A leucine on one of the target's helices sits in the middle of this binding site, flanked by a valine and an isoleucine and ringed by mostly acidic side chains. The target is a bacterial carrier domain-containing protein, possibly just one domain of it, and the binder is a 64-residue, three-helix miniprotein.

Target sequence: MTATAETKDRLRKVVVEALRLDRDPATVPDEGLRAALDIDSVAGLELLIWVENEFGIQIDDEDLSVLLVDSLNVLGDYVEERLAAADAVPSAGTPG

Starting binder: PESVEEEILEILRELYRIMSREELLAFLEAARRGESPEERLEILEEMGEAFRNGDFEEALRRRA

The two are predicted to dock like this:
């Protein structure tokens, strides 16, 4: 388990809000989101923009993938990695 | 099946780089009016071209 329950709880709320669903966030499954919520590429990108805003991260255009919106574990792991990278002292990875 | 989604994603990646999030969300709302993935792809292609040509607001009105 790589993503925390807190991160996944926040993601569930974002999913409900971004997709304008009328359901309890707790009912959002960890896997198979695309099929369960009928998320196409357009809705998926809308969701990812909402995720960026919620967590204060930036999702790289190269990482835009249907796989990110299919699993809260995958998406949560991505979010936590971006947060950790943003928090890190930029002494090893930043030029100049 | 996946090729249409990949084509949509490639266009969305391009738009993601050149549009503000606000503009992109307006595009996504317009594209959701497409009843099929192929129709949504066509909408995104047309609106992306309109955006690059400075016709973005007119293209949105046509889809509204």
């Amino acid at each position: 388990m790589t993503a925390t329950a807190e991160t996944k709880d926040r993601l569930r709320k974002v999913v409900v809000e971004a997709l304008r669903l009328d359901r309890d966030p707790a009912t959002v499954p960890d896997e198979g989101l695309r099929a369960a919520l009928d998320i196409d590429s357009v809705a998926g990108l809308e969701l990812l923009i909402w995720v960026e805003n919620e967590f204060g991260i930036q999702i790289d255009d190269e990482d835009l993938s249907v796989l990110l919106v299919d699993s809260l574990n995958v998406l949560g792991d991505y979010v936590e990695e971006r947060l950790a990278a943003a928090d890190a002292v930029p002494s090893a990875g930043t030029p100049g | 099946p996946e090729s249409v989604e990949e084509e949509i994603l490639e266009i969305l990646r391009e738009l993601y780089r050149i549009m503000s999030r606000e503009e992109l969300l307006a595009f996504l709302e317009a594209a959701r009016r497409g009843e099929s993935p192929e129709e949504r792809l066509e909408i995104l292609e047309e609106m992306g071209e309109a955006f690059r040509n400075g016709d973005f607001e007119e293209a949105l009105r046509r889809r509204a």

Nothing here is measured: every structure and every effect on binding is a prediction. Each candidate adds mutations to the reference, the best binder so far.

What does L9F/L12Q/L28F do to the starting design? Predicted affinity falls. On the binder's first helix, F9 gains contact around the target's L64 and V66, while Q12 leaves target V42 and hydrogen-bonds to the S41 backbone. On the second, F28 adds target I49. Placing polar glutamine against a hydrophobic patch may cost more than the rings recover.

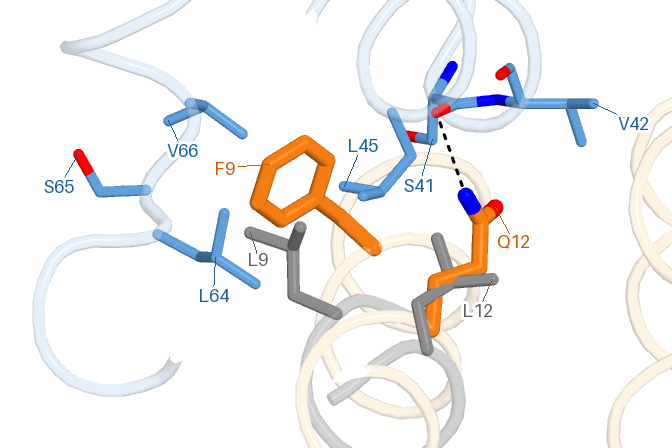
L9F and L12Q near target S41, V42, L45 and V66, with old side chains gray, new ones orange and target residues blue. Throughout, dashed lines are the polar contacts of just the one model drawn; a bond that most other predictions lack is treated as absent in the text.

How does P1S/E10D/L44V fare? It is predicted to bind better and becomes the reference. Binder positions 1 and 10 have no lasting target contact, and position 44, on the third helix, only grazes target V42 either way. Binder R40 now rests against target D40, but the contacts offer little explanation.

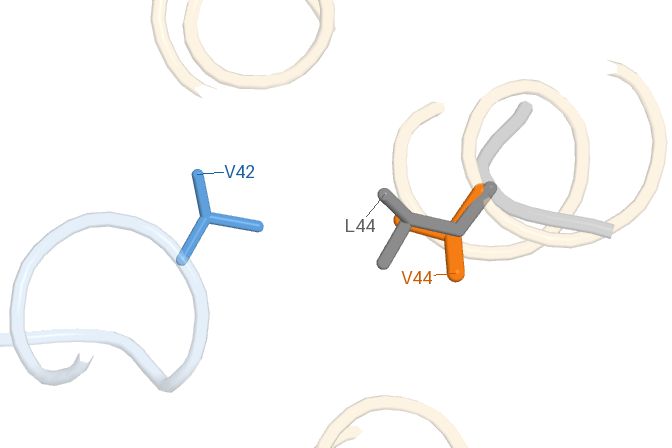
L44V beside the target's V42.

What about L12Y/R13T/R17Y, all on the first helix? The predicted effect is negative. Binder R13 hydrogen-bonds to the backbone of the target's loop at D61 and L64, and the short threonine loses those bonds. Y17 barely reaches target D61, while Y12 shifts from target S41 and V42 toward I49 and L64. Binder E5 also loses its hydrogen bonds with target S41.

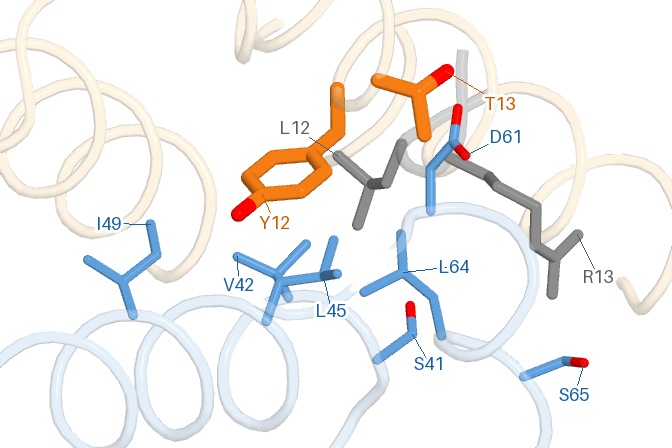
L12Y and R13T with target V42, L45, I49, D61 and L64.

How do the aromatic rings of L12Y/L28F compare with leucines? Predicted affinity falls sharply. Y12 gives up target S41, F28 trades target V42 for I49, and binder E5 again loses contacts with target D40 and S41. The added bulk plausibly changes how the binder sits on the target helix.

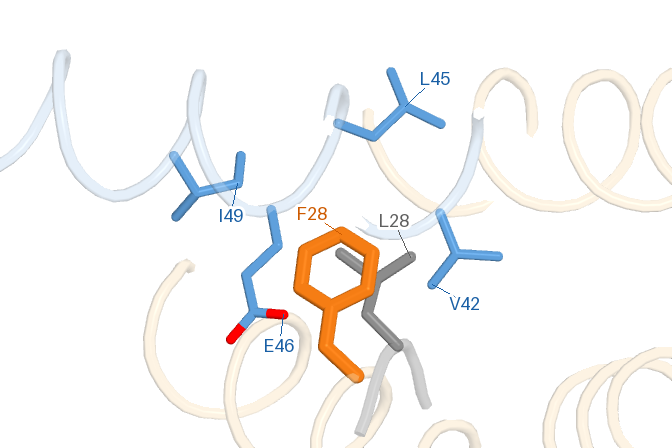
L28F among target V42, L45, E46 and I49.

What happens with L9M/A30V? Predicted affinity rises, and both mutations are carried forward. Binder L9 lies against target S65 in the reference, whereas the flexible methionine settles on S41. Position 30, on the second helix, stays off the target, so M9 is the likelier contributor, though neither is tested alone.

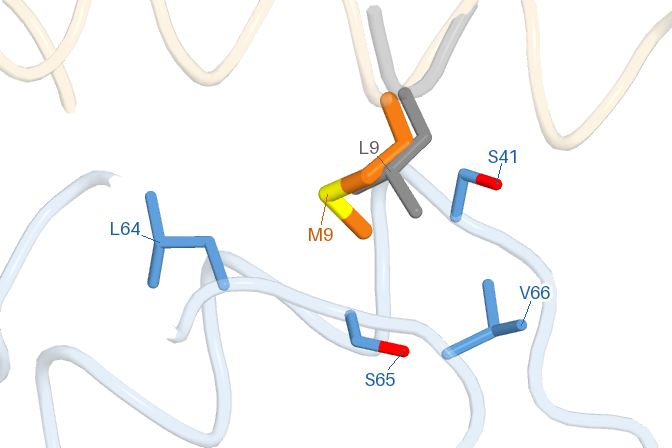
L9M with target S41, L64, S65 and V66.

And L12F/L28M? This candidate is predicted to bind far worse. M28 keeps leucine's partners, the target's V42, L45 and E46, but F12 leaves target S41 and V42 for I49 and L64. Binder E5 loses hydrogen bonds to target S41, as it has with every ring at position 12, which suggests crowding there.

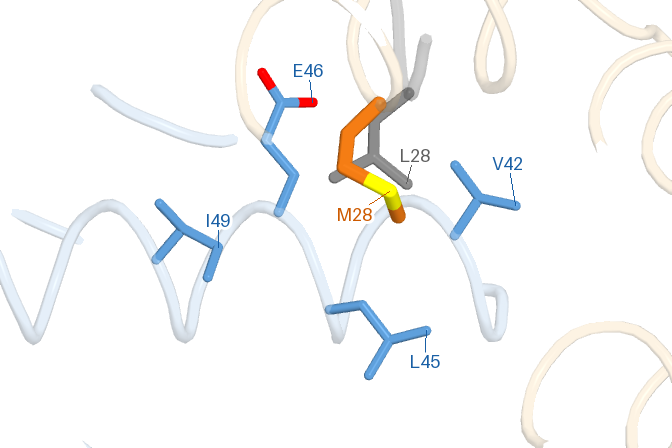
L28M facing target V42, L45, E46 and I49.

Where does M9E/R13M lead? Predicted affinity falls. E9 gains a hydrogen bond to target S41, but M13, while still touching target L64, cannot supply arginine's hydrogen bonds to the loop backbone. Binder I8 also comes off target S41.

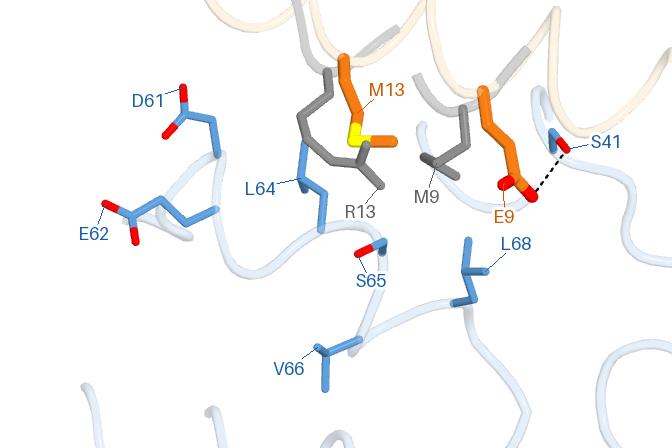
M9E and R13M near target S41, D61 and L64.

What is the effect of the polar pair R13N/R17H? It is predicted to be negative. N13 merely brushes target L64, without the backbone bonds, and H17 replaces a salt bridge to target D61 with a hydrogen bond. Polarity alone seems a poor substitute for arginine's reach and charge beside this acidic loop.

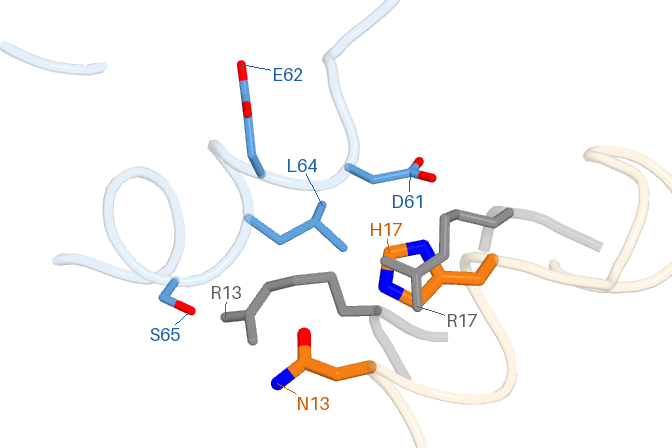
R13N and R17H beside target D61, E62, L64 and S65.

How does L12M/R21K turn out? It is predicted to bind worse. K21, on the second helix, keeps the salt bridge to target E52 and bonds to the I57 backbone, but leaves I49. M12 holds target L45 while losing S41 and V42, and binder Y16 slips off that same leucine. Even conservative swaps can thin the packing.

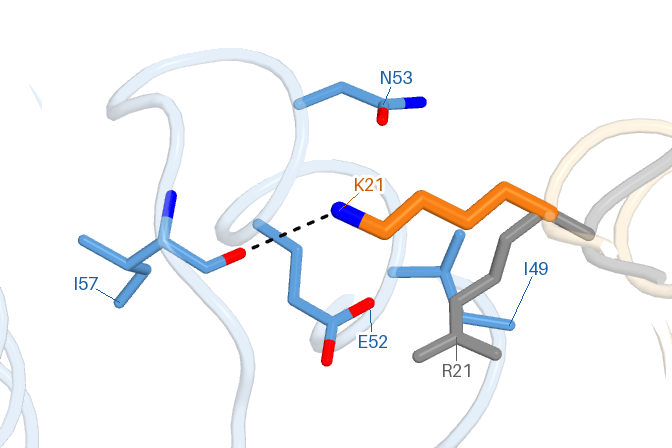
R21K with target I49, E52, N53 and I57.

What comes of F27L/M47L, on the second and third helices? The predicted effect is positive, making this the new reference. Neither position holds a target contact before or after. Binder E5 moves near the like-charged target D40 and binder L12 leaves target S41, neither an obvious benefit. Altered packing within the binder is a possible cause, but the contacts do not explain the gain.

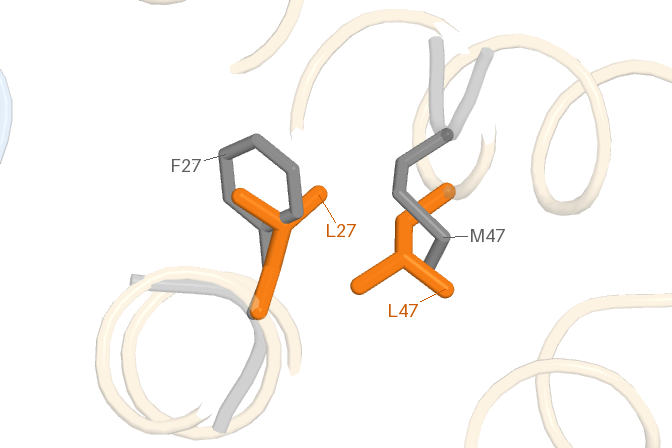
F27L and M47L, with no target residue near enough to draw.

Does L24I/A31V/R40H change anything? Predicted affinity is about level, and the reference stays. I24 keeps target I49 but loses L45, and V31 touches target V42 as alanine does. H40 also stays on that valine but drops the salt bridge to target D40, so the bridge appears dispensable in this combination.

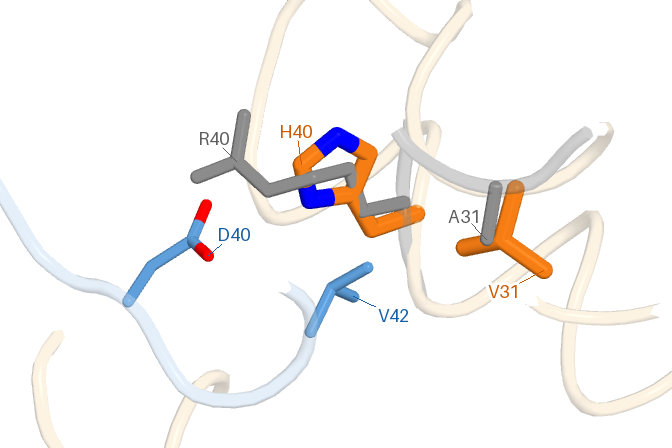
R40H and A31V beside target D40 and V42.

What does E5A/L12V/L25K bring? A large fall in predicted affinity. Binder E5 lies against target D40 and hydrogen-bonds with S41, a network that alanine loses. The smaller V12 no longer reaches target V42, while K25 keeps target I49 and adds W50. The first-helix losses look the more likely cause.

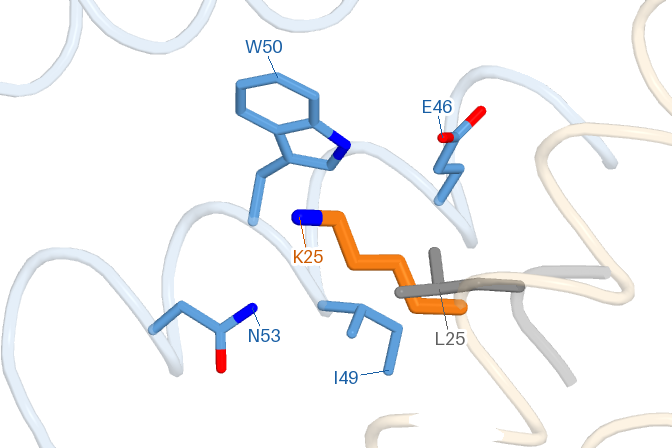
L25K near target E46, I49, W50 and N53.

How about R13H/R40F? The predicted effect is strongly negative. H13 touches target L64 without bonding to the loop backbone, and F40 keeps target V42 without the D40 salt bridge. Since that bridge is lost at no apparent cost in the R40H candidate, suspicion falls on position 13, although phenylalanine may add its own penalty.

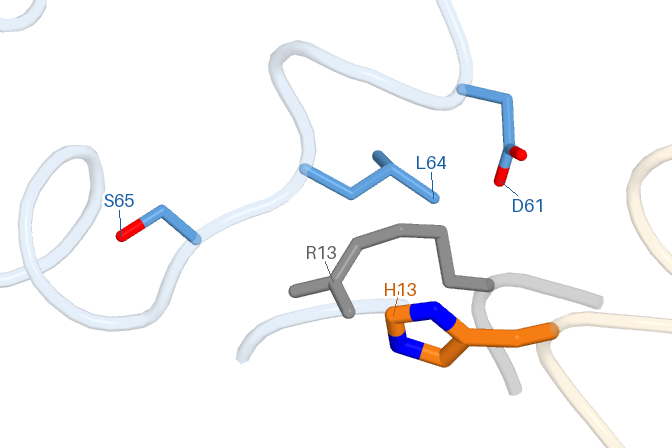
R13H with target D61, L64 and S65.

What follows from Y16E/L28T? Predicted affinity falls. Binder Y16 spans the target's helix and loop, from L45 to L64, and hydrogen-bonds to E52 and the I59 backbone. Glutamate retains only target L64 and brings negative charge to an acidic neighbourhood. T28 keeps leucine's partners, though with less hydrophobic surface to offer.

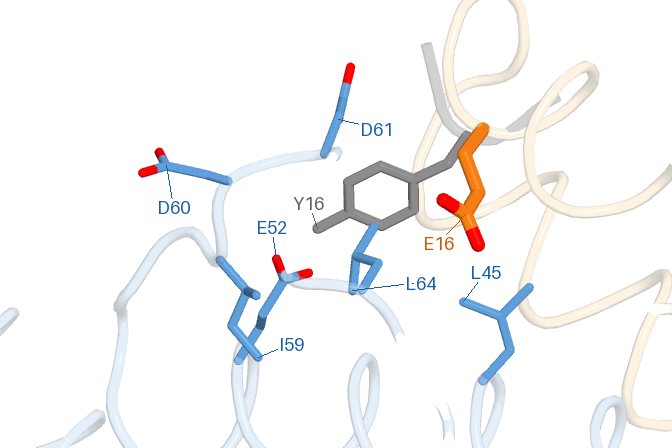
Y16E among target L45, E52, I59, D61 and L64.

Does E7Q/A64Q matter? Predicted binding is essentially unchanged, so it is not kept. Neither position, one on the first helix and one at the binder's tail, engages the target. A new hydrogen bond from binder R32 to the target's A18 backbone brings no evident advantage.

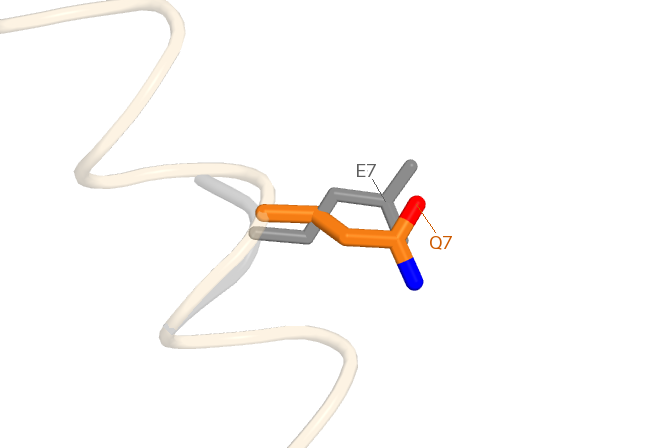
E7Q, with no target residue within drawing distance.

How does E2K/I11L/E23K compare? The predicted effect is neutral, and the reference stands. None of these positions has a persistent target contact, which may be why two charge reversals are tolerated. Binder R13 loses its bond to the target's D61 backbone, so that bond alone does not seem decisive.

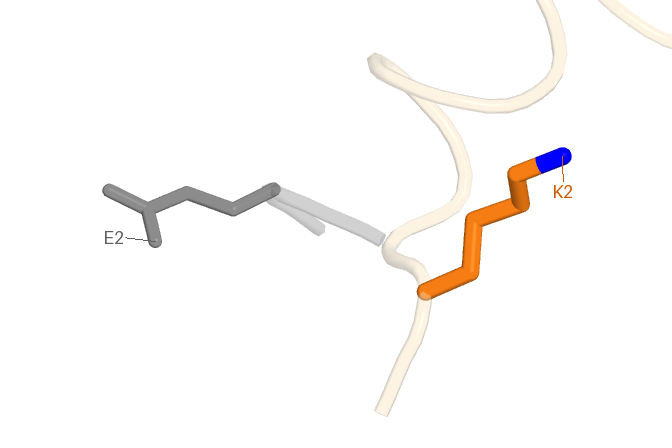
E2K, with the old binder laid onto the new pose and no target residue close enough to show.

What do the rings of R13Y/L24F do? They are predicted to make binding far worse. Y13 lies on target L45 and L64 but forfeits the backbone hydrogen bonds, and F24 keeps target I49 while losing L45. Binder E5 and I8 also lose contacts with target S41, hinting at a shifted first helix.

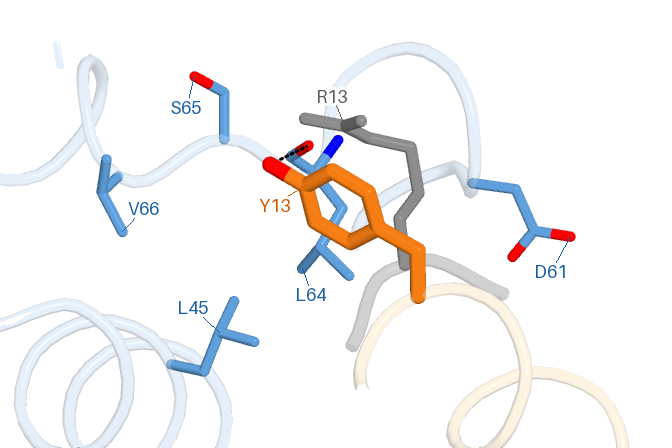
R13Y near target L45, D61, L64 and V66.

Where does E5T/R32H/V44M land? Predicted affinity falls steeply. T5 loses the hydrogen bonds with target S41, H32 exchanges a salt bridge to target E46 for a hydrogen bond, and the longer M44 presses on target S41 and V42. Binder V4 picks up target R34 and I39 while binder M9 and L12 shed contacts, suggesting a less favorable seating.

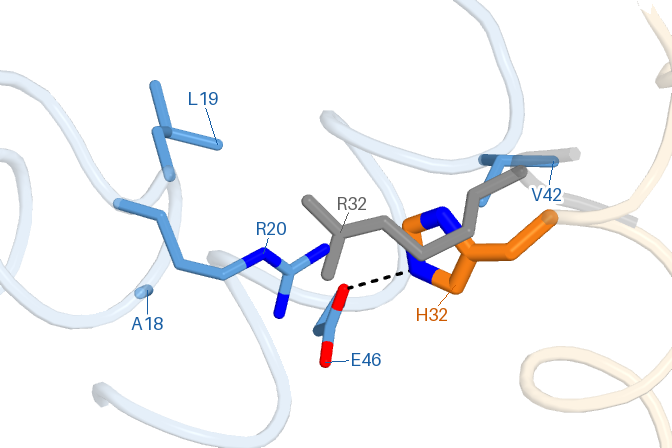
R32H with target A18, R20, V42 and E46.

What does E29R/A64Q change? Predicted affinity holds about steady, and the mutations are not adopted. On the second helix, position 29 swaps a salt bridge with target R20 for one with E46, plausibly an even trade. Q64 remains clear of the target.

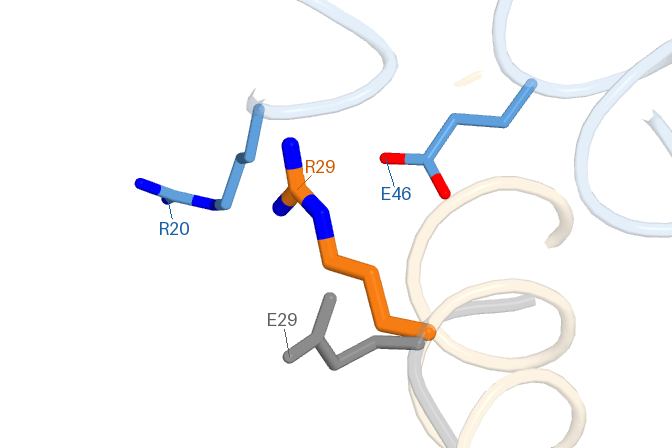
E29R beside target R20 and E46.

The best design overall is the F27L/M47L candidate, which carries P1S/L9M/E10D/F27L/A30V/L44V/M47L relative to the start. It is predicted to bind far better than the starting binder, and its interface is modelled with confidence.

Final binder: SESVEEEIMDILRELYRIMSREELLALLEVARRGESPEERLEIVEELGEAFRNGDFEEALRRRA

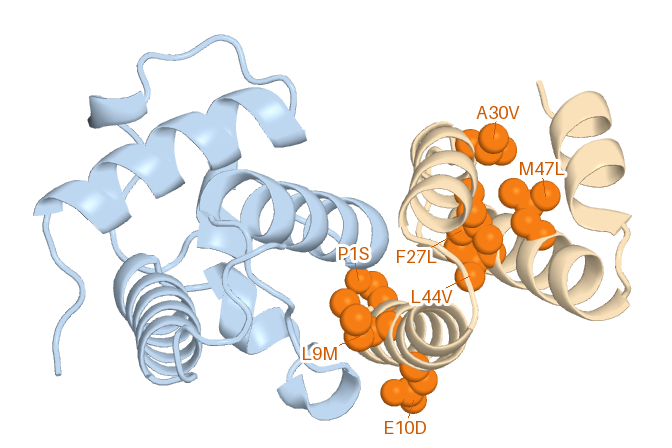
The final complex, with the target pale blue, the binder pale orange and side chains that differ from the start as orange spheres.

What does this target want from a binder? The predictions favor medium-sized aliphatic side chains over its V42, L45 and I49, supplied by binder L12, L24, L25 and L28. Beside that patch, they favor binder R13 and Y16 hydrogen-bonding to the target's loop backbone, with R17 and R21 pairing with target D61 and E52. Around target S41, they favor the hydrogen bonds of binder E5 and the packing of I8 and M9. The salt bridges of binder positions 29 and 40 look more negotiable, and positions off the interface are worth exploring, since every improvement includes some.

Because mutations always come in groups, lessons about single positions remain inferences. Still, every candidate that replaces binder L12 or R13 is predicted to bind worse. The predictions argue against touching either, against putting aromatic rings in place of the central leucines, and against trading binder E5 or Y16 for side chains that lose their hydrogen bonds.